# Stepwise mutation of a nanobody against Cystatin-A-like

Target, Cystatin-A-like from Cyprinidae: MSNFGGWSDIKLFNPEVKRICFEVRPEIEKKIGTDFKIFIPVVYSSQLVAGKNYMFKVLVNVDGDGVCVHALIFQALPCDGGELIVTEIQYPKSVDDPLIPPEHLQK

Starting nanobody, numbered sequentially along the chain: QVQLQESGGGLVQAGGSLRLSCKASGINVDLYLVTWYRQAPGKERELVALIFNDGSTYTVDSVKGRFTISRDNVQNTVYLEMNNLKPEDTAVYYCNAFDPLDNIHYWGQGTQVTVSS

Predicted structure:
């Protein structure tokens, strides 16, 4: 599968990125309007910008074939305060839906 | 070839304990999301517990405090330790290994757990 404009290959979470994903969980739940019973980070991709973008795939429902959230997160540079912002959410997604960044970020 | 083999099921009285094993071959369990599911007659399959590649775990509320998932990377085996068993825990228990990079699931054949009162 081809990489999209400056985005990394799809990766398994490591402890640092998992912490980031759990830190933004409340904002993800707020934007969707649901308190998920489960919240399991599955895979991610990242993009260097002035800061860093993340695309997360998170499993949030295991009934049937499973339901995921695809979330876009911006992390500001440390000199800009290091803030984490949920910039886009795609929900509901299936486990099998590919993790594709928004078109305006693929260049 | 990837194979998952569950064992350790059986008949037990309420309040008893069992330890289920999911022994893998053809994969290293520490690279996969490994999940125990169960399915009671006439009911949909439900998640019970899972262990992620980094060793973090999740257990559903209905069995939290009674069931513990663990992994032995040397034996290439994932365990489900079940304590204080209740008749409502009666089900076939299945092991699933998921490769989220390729979206591939591997399933075991299941092991029957029957809890009598």
């Amino acid at each position: 599968m081809s990489n999209f404009g400056g985005w990394s290959d799809i990766k398994l979470f490591n402890p640092e990125v998992k912490r980031i994903c759990f830190e933004v969980r409340p904002e993800i739940e707020k934007k969707i309007g649901t308190d998920f019973k489960i919240f399991i980070p599955v895979v991610y991709s990242s993009q260097l910008v002035a800061g860093k973008n993340y695309m997360f795939k998170v499993l949030v429902n295991v009934d049937g074939d499973g339901v995921c959230v695809h979330a876009l997160i911006f992390q500001a540079l440390p000199c800009d305060g290091g803030e984490l912002i949920v910039t886009e959410i795609q929900y509901p997604k299936s486990v099998d839906d590919p993790l594709i960044p928004p078109e305006h970020l693929q260049k | 070839q990837v194979q998952l083999q569950e064992s350790g099921g059986g008949l037990v009285q309420a309040g008893g304990s069992l330890r289920l094993s999911c022994k893998a071959s053809g994969i290293n369990v520490d690279l996969y999301l490994v999940t125990w599911y169960r399915q009671a007659p006439g009911k949909e399959r439900e998640l019970v517990a899972l262990i992620f590649n980094d060793g973090s775990t999740y257990t559903v509320d209905s069995v939290k405090g009674r069931f513990t998932i663990s992994r032995d990377n040397v034996q290439n085996t994932v365990y489900l330790e079940m304590n204080n068993l209740k008749p409502e825990d009666t089900a076939v228990y299945y092991c699933n290994a998921f490769d989220p990079l390729d979206n591939i699931h591997y399933w075991g054949q299941g092991t029957q757990v029957t809890v009598s009162s």

All structures were modelled, and every effect on binding is a prediction rather than a measurement.

## CDR2 and CDR3 around the target's Ile40–Val43 strand

In step 1, the mutation was Pro100Phe, and predicted binding weakened relative to the parent, meaning the best design so far. In the binder's CDR3, Pro100 had rested against target Leu12, Val42 and Val43. The variant could not be placed reliably on the target, which suggested that a large aromatic ring was a poor substitute for compact proline.

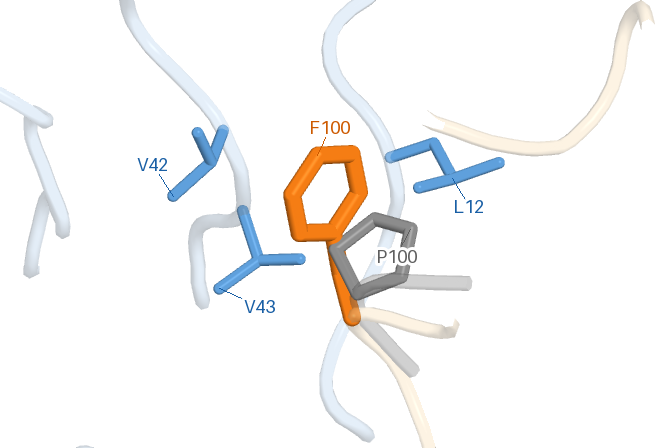
Pro100Phe, with the old side chain in gray, the new one in orange and target Leu12, Val42 and Val43 in blue. In every panel, a dashed line is a polar contact in that particular model; a bond that most other predictions lack is treated as absent in the text.

With Gly55Asp in place in step 2, the binder was predicted to outperform the parent by a wide margin. Neither residue at this CDR2 position made a persistent contact with the target, so the contacts did not explain the gain. A change in loop shape or longer-range attraction to target Lys18 may have contributed. This variant became the parent.

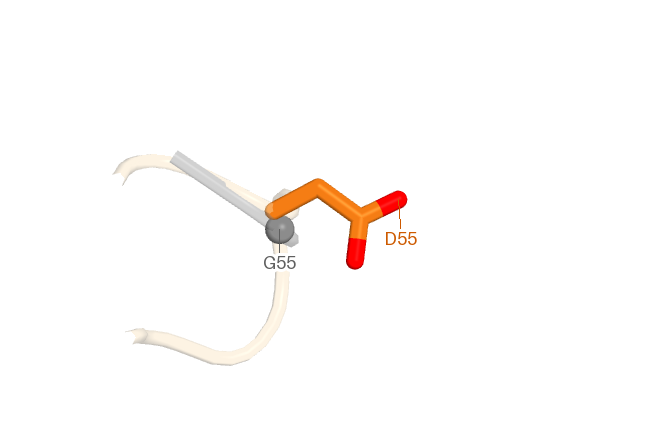
Gly55Asp, with the old binder overlaid on the new pose and no target residue near enough to draw.

Step 3 made one change to CDR3, Phe98Trp, and the predicted outcome for binding was a decline. Phe98 had leaned on target Val95. The larger tryptophan kept that contact and reached target Val42, while binder Leu50 gained contact with target Ile40. The added packing left the decline unexplained, and the mutation was not kept.

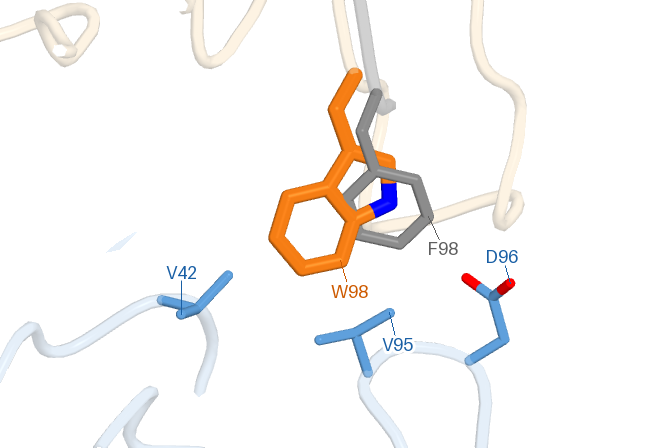
Phe98Trp beside target Val42, Val95 and Asp96.

Once Phe52Ile was in the sequence in step 4, predicted affinity was lower than the parent's. The CDR2 phenylalanine had spanned target Ile40 and Val42, whereas isoleucine reached only Ile40. Binder Asp54 also stopped packing against target Lys18. A broad ring probably covered the two hydrophobic strand residues better than a short, branched side chain could.

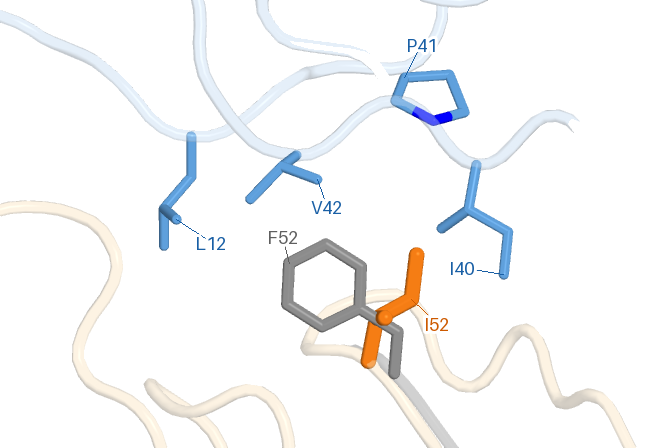
Phe52Ile beside target Leu12, Ile40, Pro41 and Val42.

Given Phe52Ile/Asn53Asp/Phe98Trp in step 5, binding was expected to diminish. Binder Asn53 had only grazed target Leu12, while Asp53 formed a salt bridge with target Lys18. Binder Trp98 again gained target Val42, but Ile52 lost it, and binder Asp54 lost its packing against the lysine. The new charge pair did not rescue the combination, and the parent was retained.

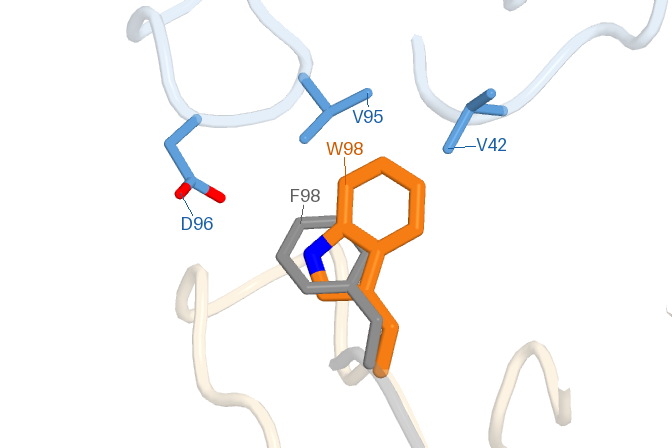
Phe98Trp in the triple variant, with target Val42, Val95 and Asp96.

## Contacts near target Lys18 and Asp96

In step 6, the mutations were Asp54Asn/Ser56Asp/His105Thr, and the prediction was for weaker binding than the parent's. The salt bridge to target Lys18 moved from binder position 54 to Asp56, while Thr105 lacked the histidine's hydrogen bond to target Asp96. Binder Phe52 exchanged target Ile40 for Leu12, and binder Phe98 gained contact with target Asp96. Either the relocated charge or the missing hydrogen bond could have been costly.

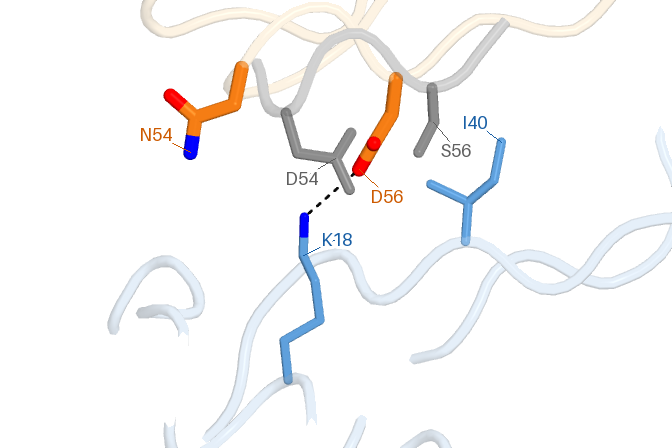
Ser56Asp and Asp54Asn with target Lys18 and Ile40.

With Asn53Asp alone in place in step 7, the binder was predicted to fall far short of the parent. The asparagine's marginal contact with target Leu12 hardly accounted for so large a loss, and the variant had no dependable bound arrangement to inspect. One possibility was that three consecutive aspartates, at binder positions 53 to 55, unsettled CDR2 in this background.

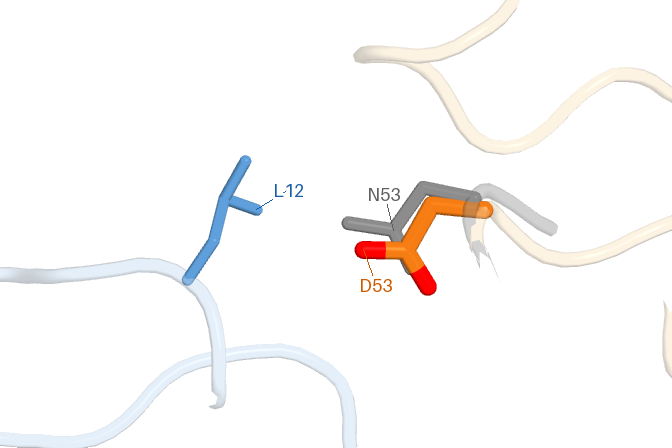
Asn53Asp near target Leu12, with the variant overlaid on the parent's pose.

Step 8 changed the binder by Phe52Leu/Tyr58Val/Asn103Tyr, and the computed result was a decline in binding. Leu52, like isoleucine before it, missed target Val42, and binder Asp54 no longer packed against target Lys18. Val58 kept target Ile38 and Val62 and added Ile40. Tyr103 lay against target Asp96 and Pro98, trading a hydrogen bond to the Asp96 backbone for one to the backbone of target Leu99. The result fitted a preference for phenylalanine at position 52 without isolating it.

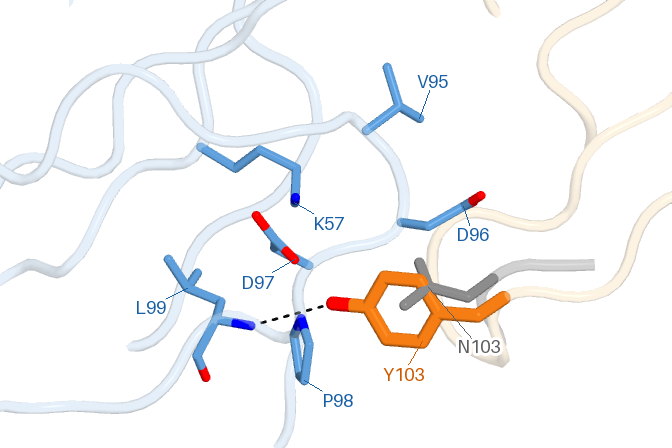
Asn103Tyr with target Lys57 and the segment from Val95 to Leu99.

## CDR2 between target Lys18 and the Ile38–Val62 patch

Once Leu50Tyr/Asn53Ile/Tyr58Phe was introduced in step 9, predicted affinity was much lower. In the parent, Leu50 had lightly brushed target Ile40, Leu59 and Val62, and Tyr58 had packed against target Ile38 and Val62. No trustworthy complex emerged for the variant. Crowding at binder position 50 and the removal of polar groups at 53 and 58 were all plausible causes.

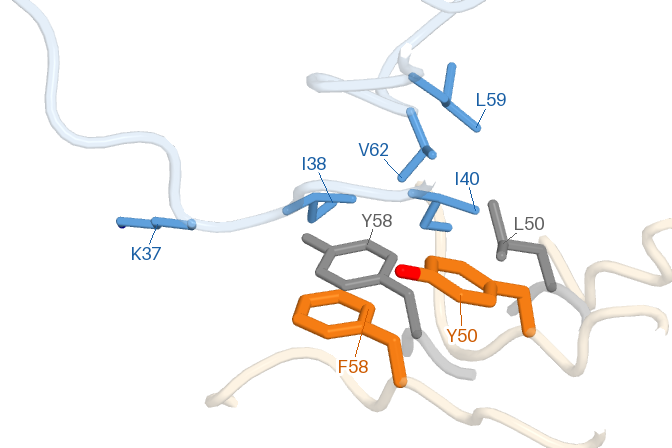
Leu50Tyr and Tyr58Phe with target Lys37, Ile38, Ile40, Leu59 and Val62.

Given Asp54Ser/Phe98Pro/Asn103Leu in step 10, sharply diminished binding was expected. The mutations removed an acid paired with target Lys18, a ring resting on target Val95 and an amide hydrogen-bonded to the backbone of target Asp96. The binder's placement became uncertain, perhaps because several points of attachment were disturbed at once.

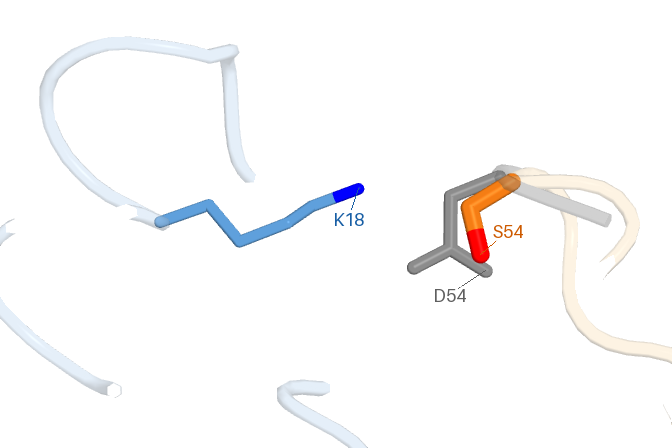
Asp54Ser near target Lys18, with the variant superposed on the parent's pose.

In step 11, the mutation was Thr57Phe, and predicted binding was essentially unchanged relative to the parent. Neither side chain engaged the target consistently, which probably explained why the extra bulk was tolerated. Binder Phe52 lost contact with target Ile40 at no evident cost. The parent remained the Gly55Asp design.

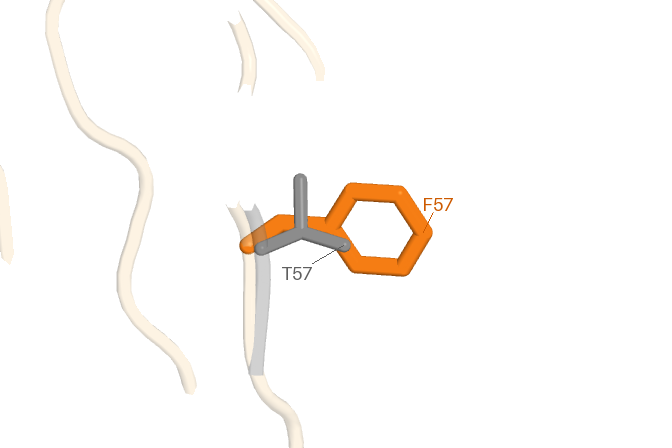
Thr57Phe, with no target residue close enough to be shown.

With Leu50Ala/Asp54Pro/Ser56Asn in place in step 12, the binder was predicted to underperform the parent severely. Ala50 lost the leucine's light hydrophobic contacts, and Pro54 only skimmed target Lys18, with which aspartate had formed a salt bridge. Asn56 packed more closely against target Ile40 than serine had. Lost charge, a constrained backbone or the space left at binder position 50 may have outweighed that gain.

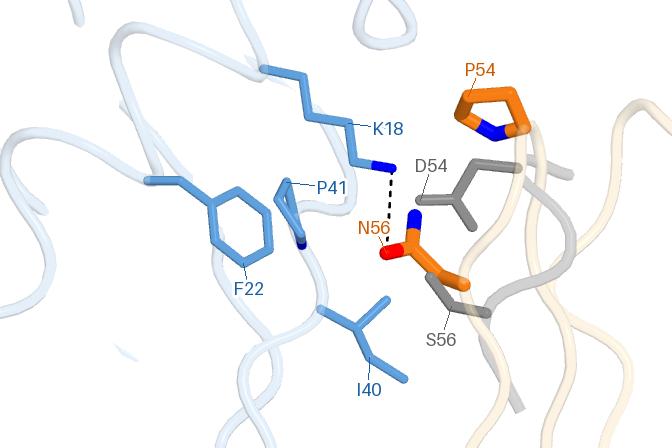
Ser56Asn and Asp54Pro with target Lys18, Phe22, Ile40 and Pro41.

Step 13 brought the changes Asp54Glu/Thr57Phe/Ile104Arg, and the predicted outcome for binding was an improvement. None of the new side chains held a steady contact, and position 54 gave up its salt bridge to target Lys18, so the contacts offered no explanation. Thr57Phe had been neutral alone, but the source of the gain could not be isolated. All three mutations joined Gly55Asp in the new parent.

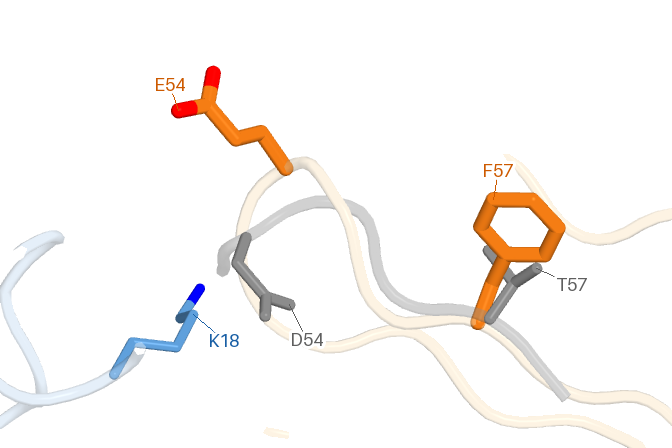
Asp54Glu and Thr57Phe with target Lys18.

## The surface around target Leu12 and Val42

Once Phe52Ile was placed in this parent in step 14, computed affinity was far lower. Phe52 had contacted target Val42, and isoleucine touched both Val42 and Leu12. Binder Leu101 lost target Leu12, and binder Tyr58 replaced Ser56 against target Ile40. Binder Asn53 and Ser56 gained hydrogen bonds to the target's Phe13 backbone and Lys18, respectively. These scattered shifts suggested that the phenyl ring helped to seat the surrounding interface.

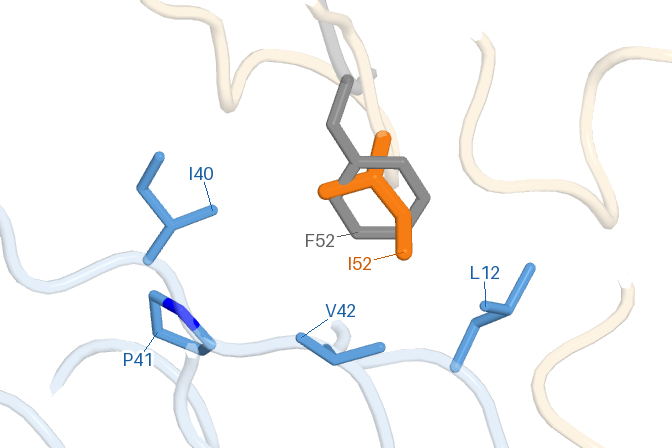
Phe52Ile with target Leu12, Ile40, Pro41 and Val42.

Given Tyr58Phe/Leu101Tyr/His105Asp in step 15, binding was expected to be greatly diminished. Binder Leu101 had lain along target Ile10, Lys11 and Leu12, and binder His105 had hydrogen-bonded to target Asp96. The variant could not be positioned with confidence. Repulsion between the new aspartate and target Asp96 was one possible cause, alongside added bulk at position 101 and the missing hydroxyl at 58.

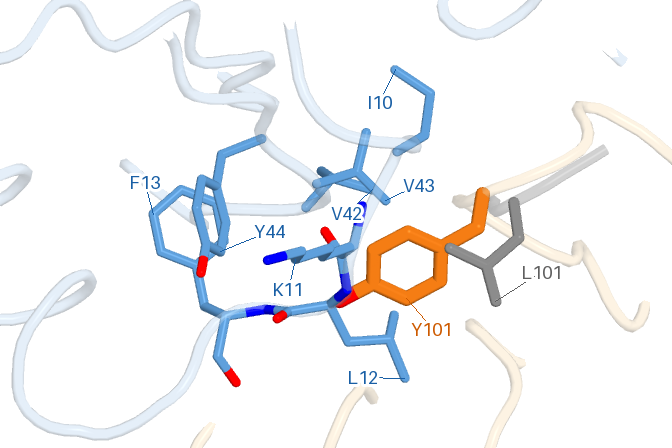
Leu101Tyr overlaid on the parent's pose, with target Ile10 to Phe13 and Val42 to Tyr44.

In step 16, the mutations were Phe52Tyr/Tyr58Phe/Pro100Leu, and modelled binding was much weaker than the parent's. All three positions kept their packing partners, and Tyr52 added a hydrogen bond to the backbone of target Val42. The contacts therefore did not account for the loss, although enlarging Pro100 had also been unfavorable in step 1.

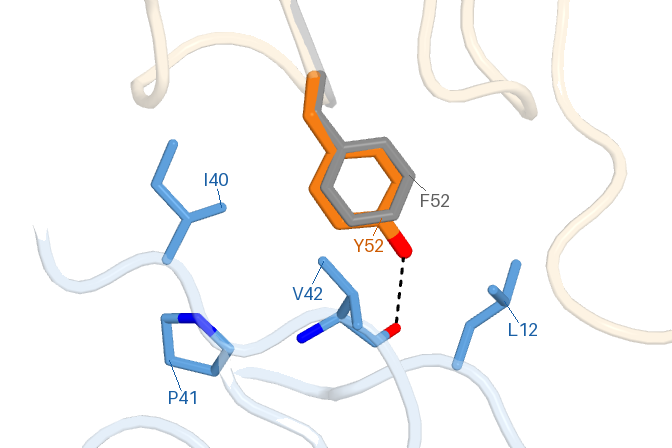
Phe52Tyr beside target Leu12, Ile40, Pro41 and Val42.

With Asp55Glu/Pro100Ala/Asn103Pro in place in step 17, the binder was predicted roughly to match the parent, which was retained. By this stage binder Asp55 formed a salt bridge with target Lys18, and glutamate preserved it while adding packing. Ala100 only brushed target Ile10, Val42 and Val43, and Pro103 touched target Met1 instead of bonding to Asp96. The changes may each have been mild, or may have offset one another.

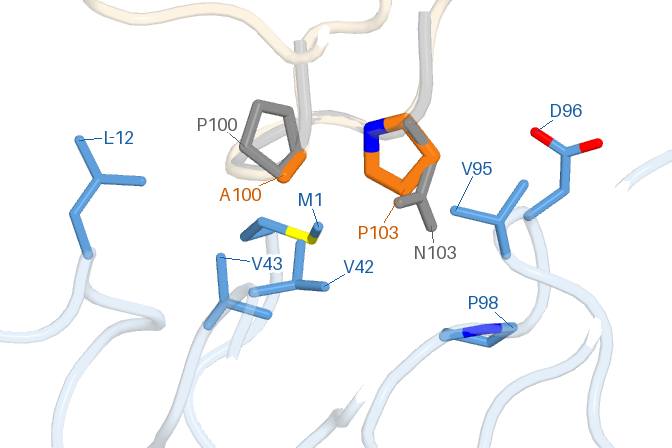
Pro100Ala and Asn103Pro with target Met1, Leu12, Val42, Val43, Val95, Asp96 and Pro98.

## The flanks of the target's Ile40–Val43 strand

Step 18 altered the binder by Tyr32Leu/Asn53Asp/Phe98Trp, and the computed outcome for binding was an improvement. Asp53 turned a glancing contact with target Lys18 into a salt bridge, and Trp98 reached target Val42 as well as Val95. Position 32, in CDR1, made no lasting contact before or after. Asn53Asp and Phe98Trp had each been unfavorable alone in an earlier parent, so their effects apparently depended on each other, on Leu32 or on the intervening mutations. All three were carried forward.

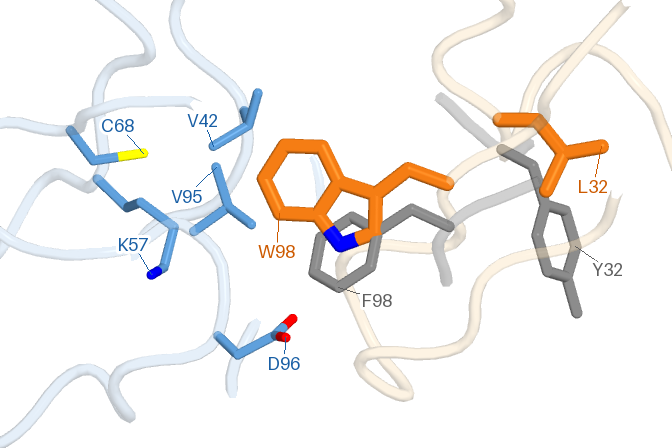
Phe98Trp and Tyr32Leu with target Val42, Lys57, Cys68, Val95 and Asp96.

Once Leu50Tyr/Tyr58Arg/Leu101Tyr was in the sequence in step 19, predicted affinity was far below the parent's. Tyr58 had covered target Lys37, Ile38 and Val62, whereas arginine scarcely reached the like-charged Lys37. Tyr101 kept target Ile10 and Leu12 but lost Lys11 and Val43. Tyr50 shifted from target Val62 to Ile38 and Ile40, and binder Trp98 gained target Leu59. Poorer packing at binder positions 58 and 101 plausibly contributed, and the variant was set aside.

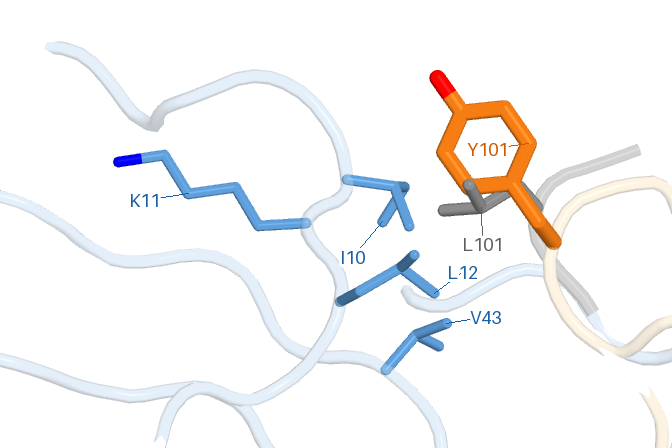
Leu101Tyr with target Ile10, Lys11, Leu12 and Val43.

## The interface as a whole

The best design came from step 18 and carried Tyr32Leu/Asn53Asp/Asp54Glu/Gly55Asp/Thr57Phe/Phe98Trp/Ile104Arg. It was predicted to bind far better than the starting nanobody, and its interface was modelled with confidence.

Final sequence: QVQLQESGGGLVQAGGSLRLSCKASGINVDLLLVTWYRQAPGKERELVALIFDEDSFYTVDSVKGRFTISRDNVQNTVYLEMNNLKPEDTAVYYCNAWDPLDNRHYWGQGTQVTVSS

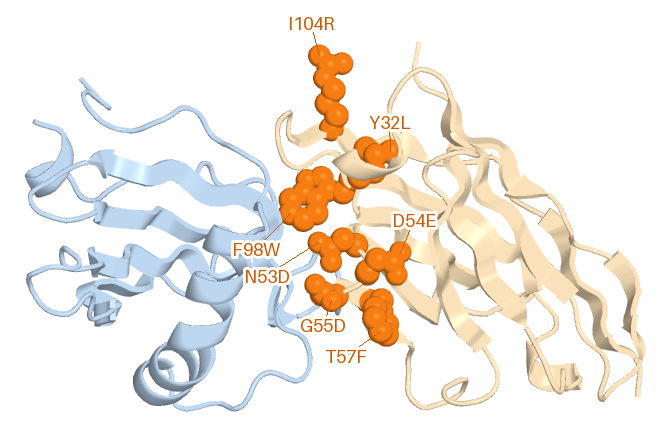
The final complex, with the target in pale blue, the binder in pale orange and side chains that differ from the start as orange spheres.

The predictions favored hydrophobic cover over the target's Ile40–Val43 strand and its neighbors. Binder Phe52 lay over target Ile40 and Val42, compact Pro100 over target Val42 and Val43, and Leu101 along target Ile10 to Leu12. Target Val95 was met by an aromatic residue at binder position 98, with tryptophan favored only in combination. Binder Tyr58 covered target Lys37, Ile38 and Val62, with binder Leu47 and Leu50 also resting on that valine.

Around this core, the predictions favored an acidic CDR2 facing target Lys18. Binder Asp53 and Asp55 supplied the final salt bridges, although the best placement of the acids depended on the surrounding sequence. Binder Asp61 paired with target Lys37, and binder Asn103 and His105 hydrogen-bonded to target Asp96.

The clearest changes to avoid were isoleucine at binder position 52 and phenylalanine at 100. Tyrosine at 50 or 101, replacement of Tyr58 or His105, and loss of the acid at 54 appeared only in disfavored combinations, so their individual costs remained uncertain. Extra contacts did not reliably improve predicted binding, and a large gain came from a mutation that initially made no steady contact with the target.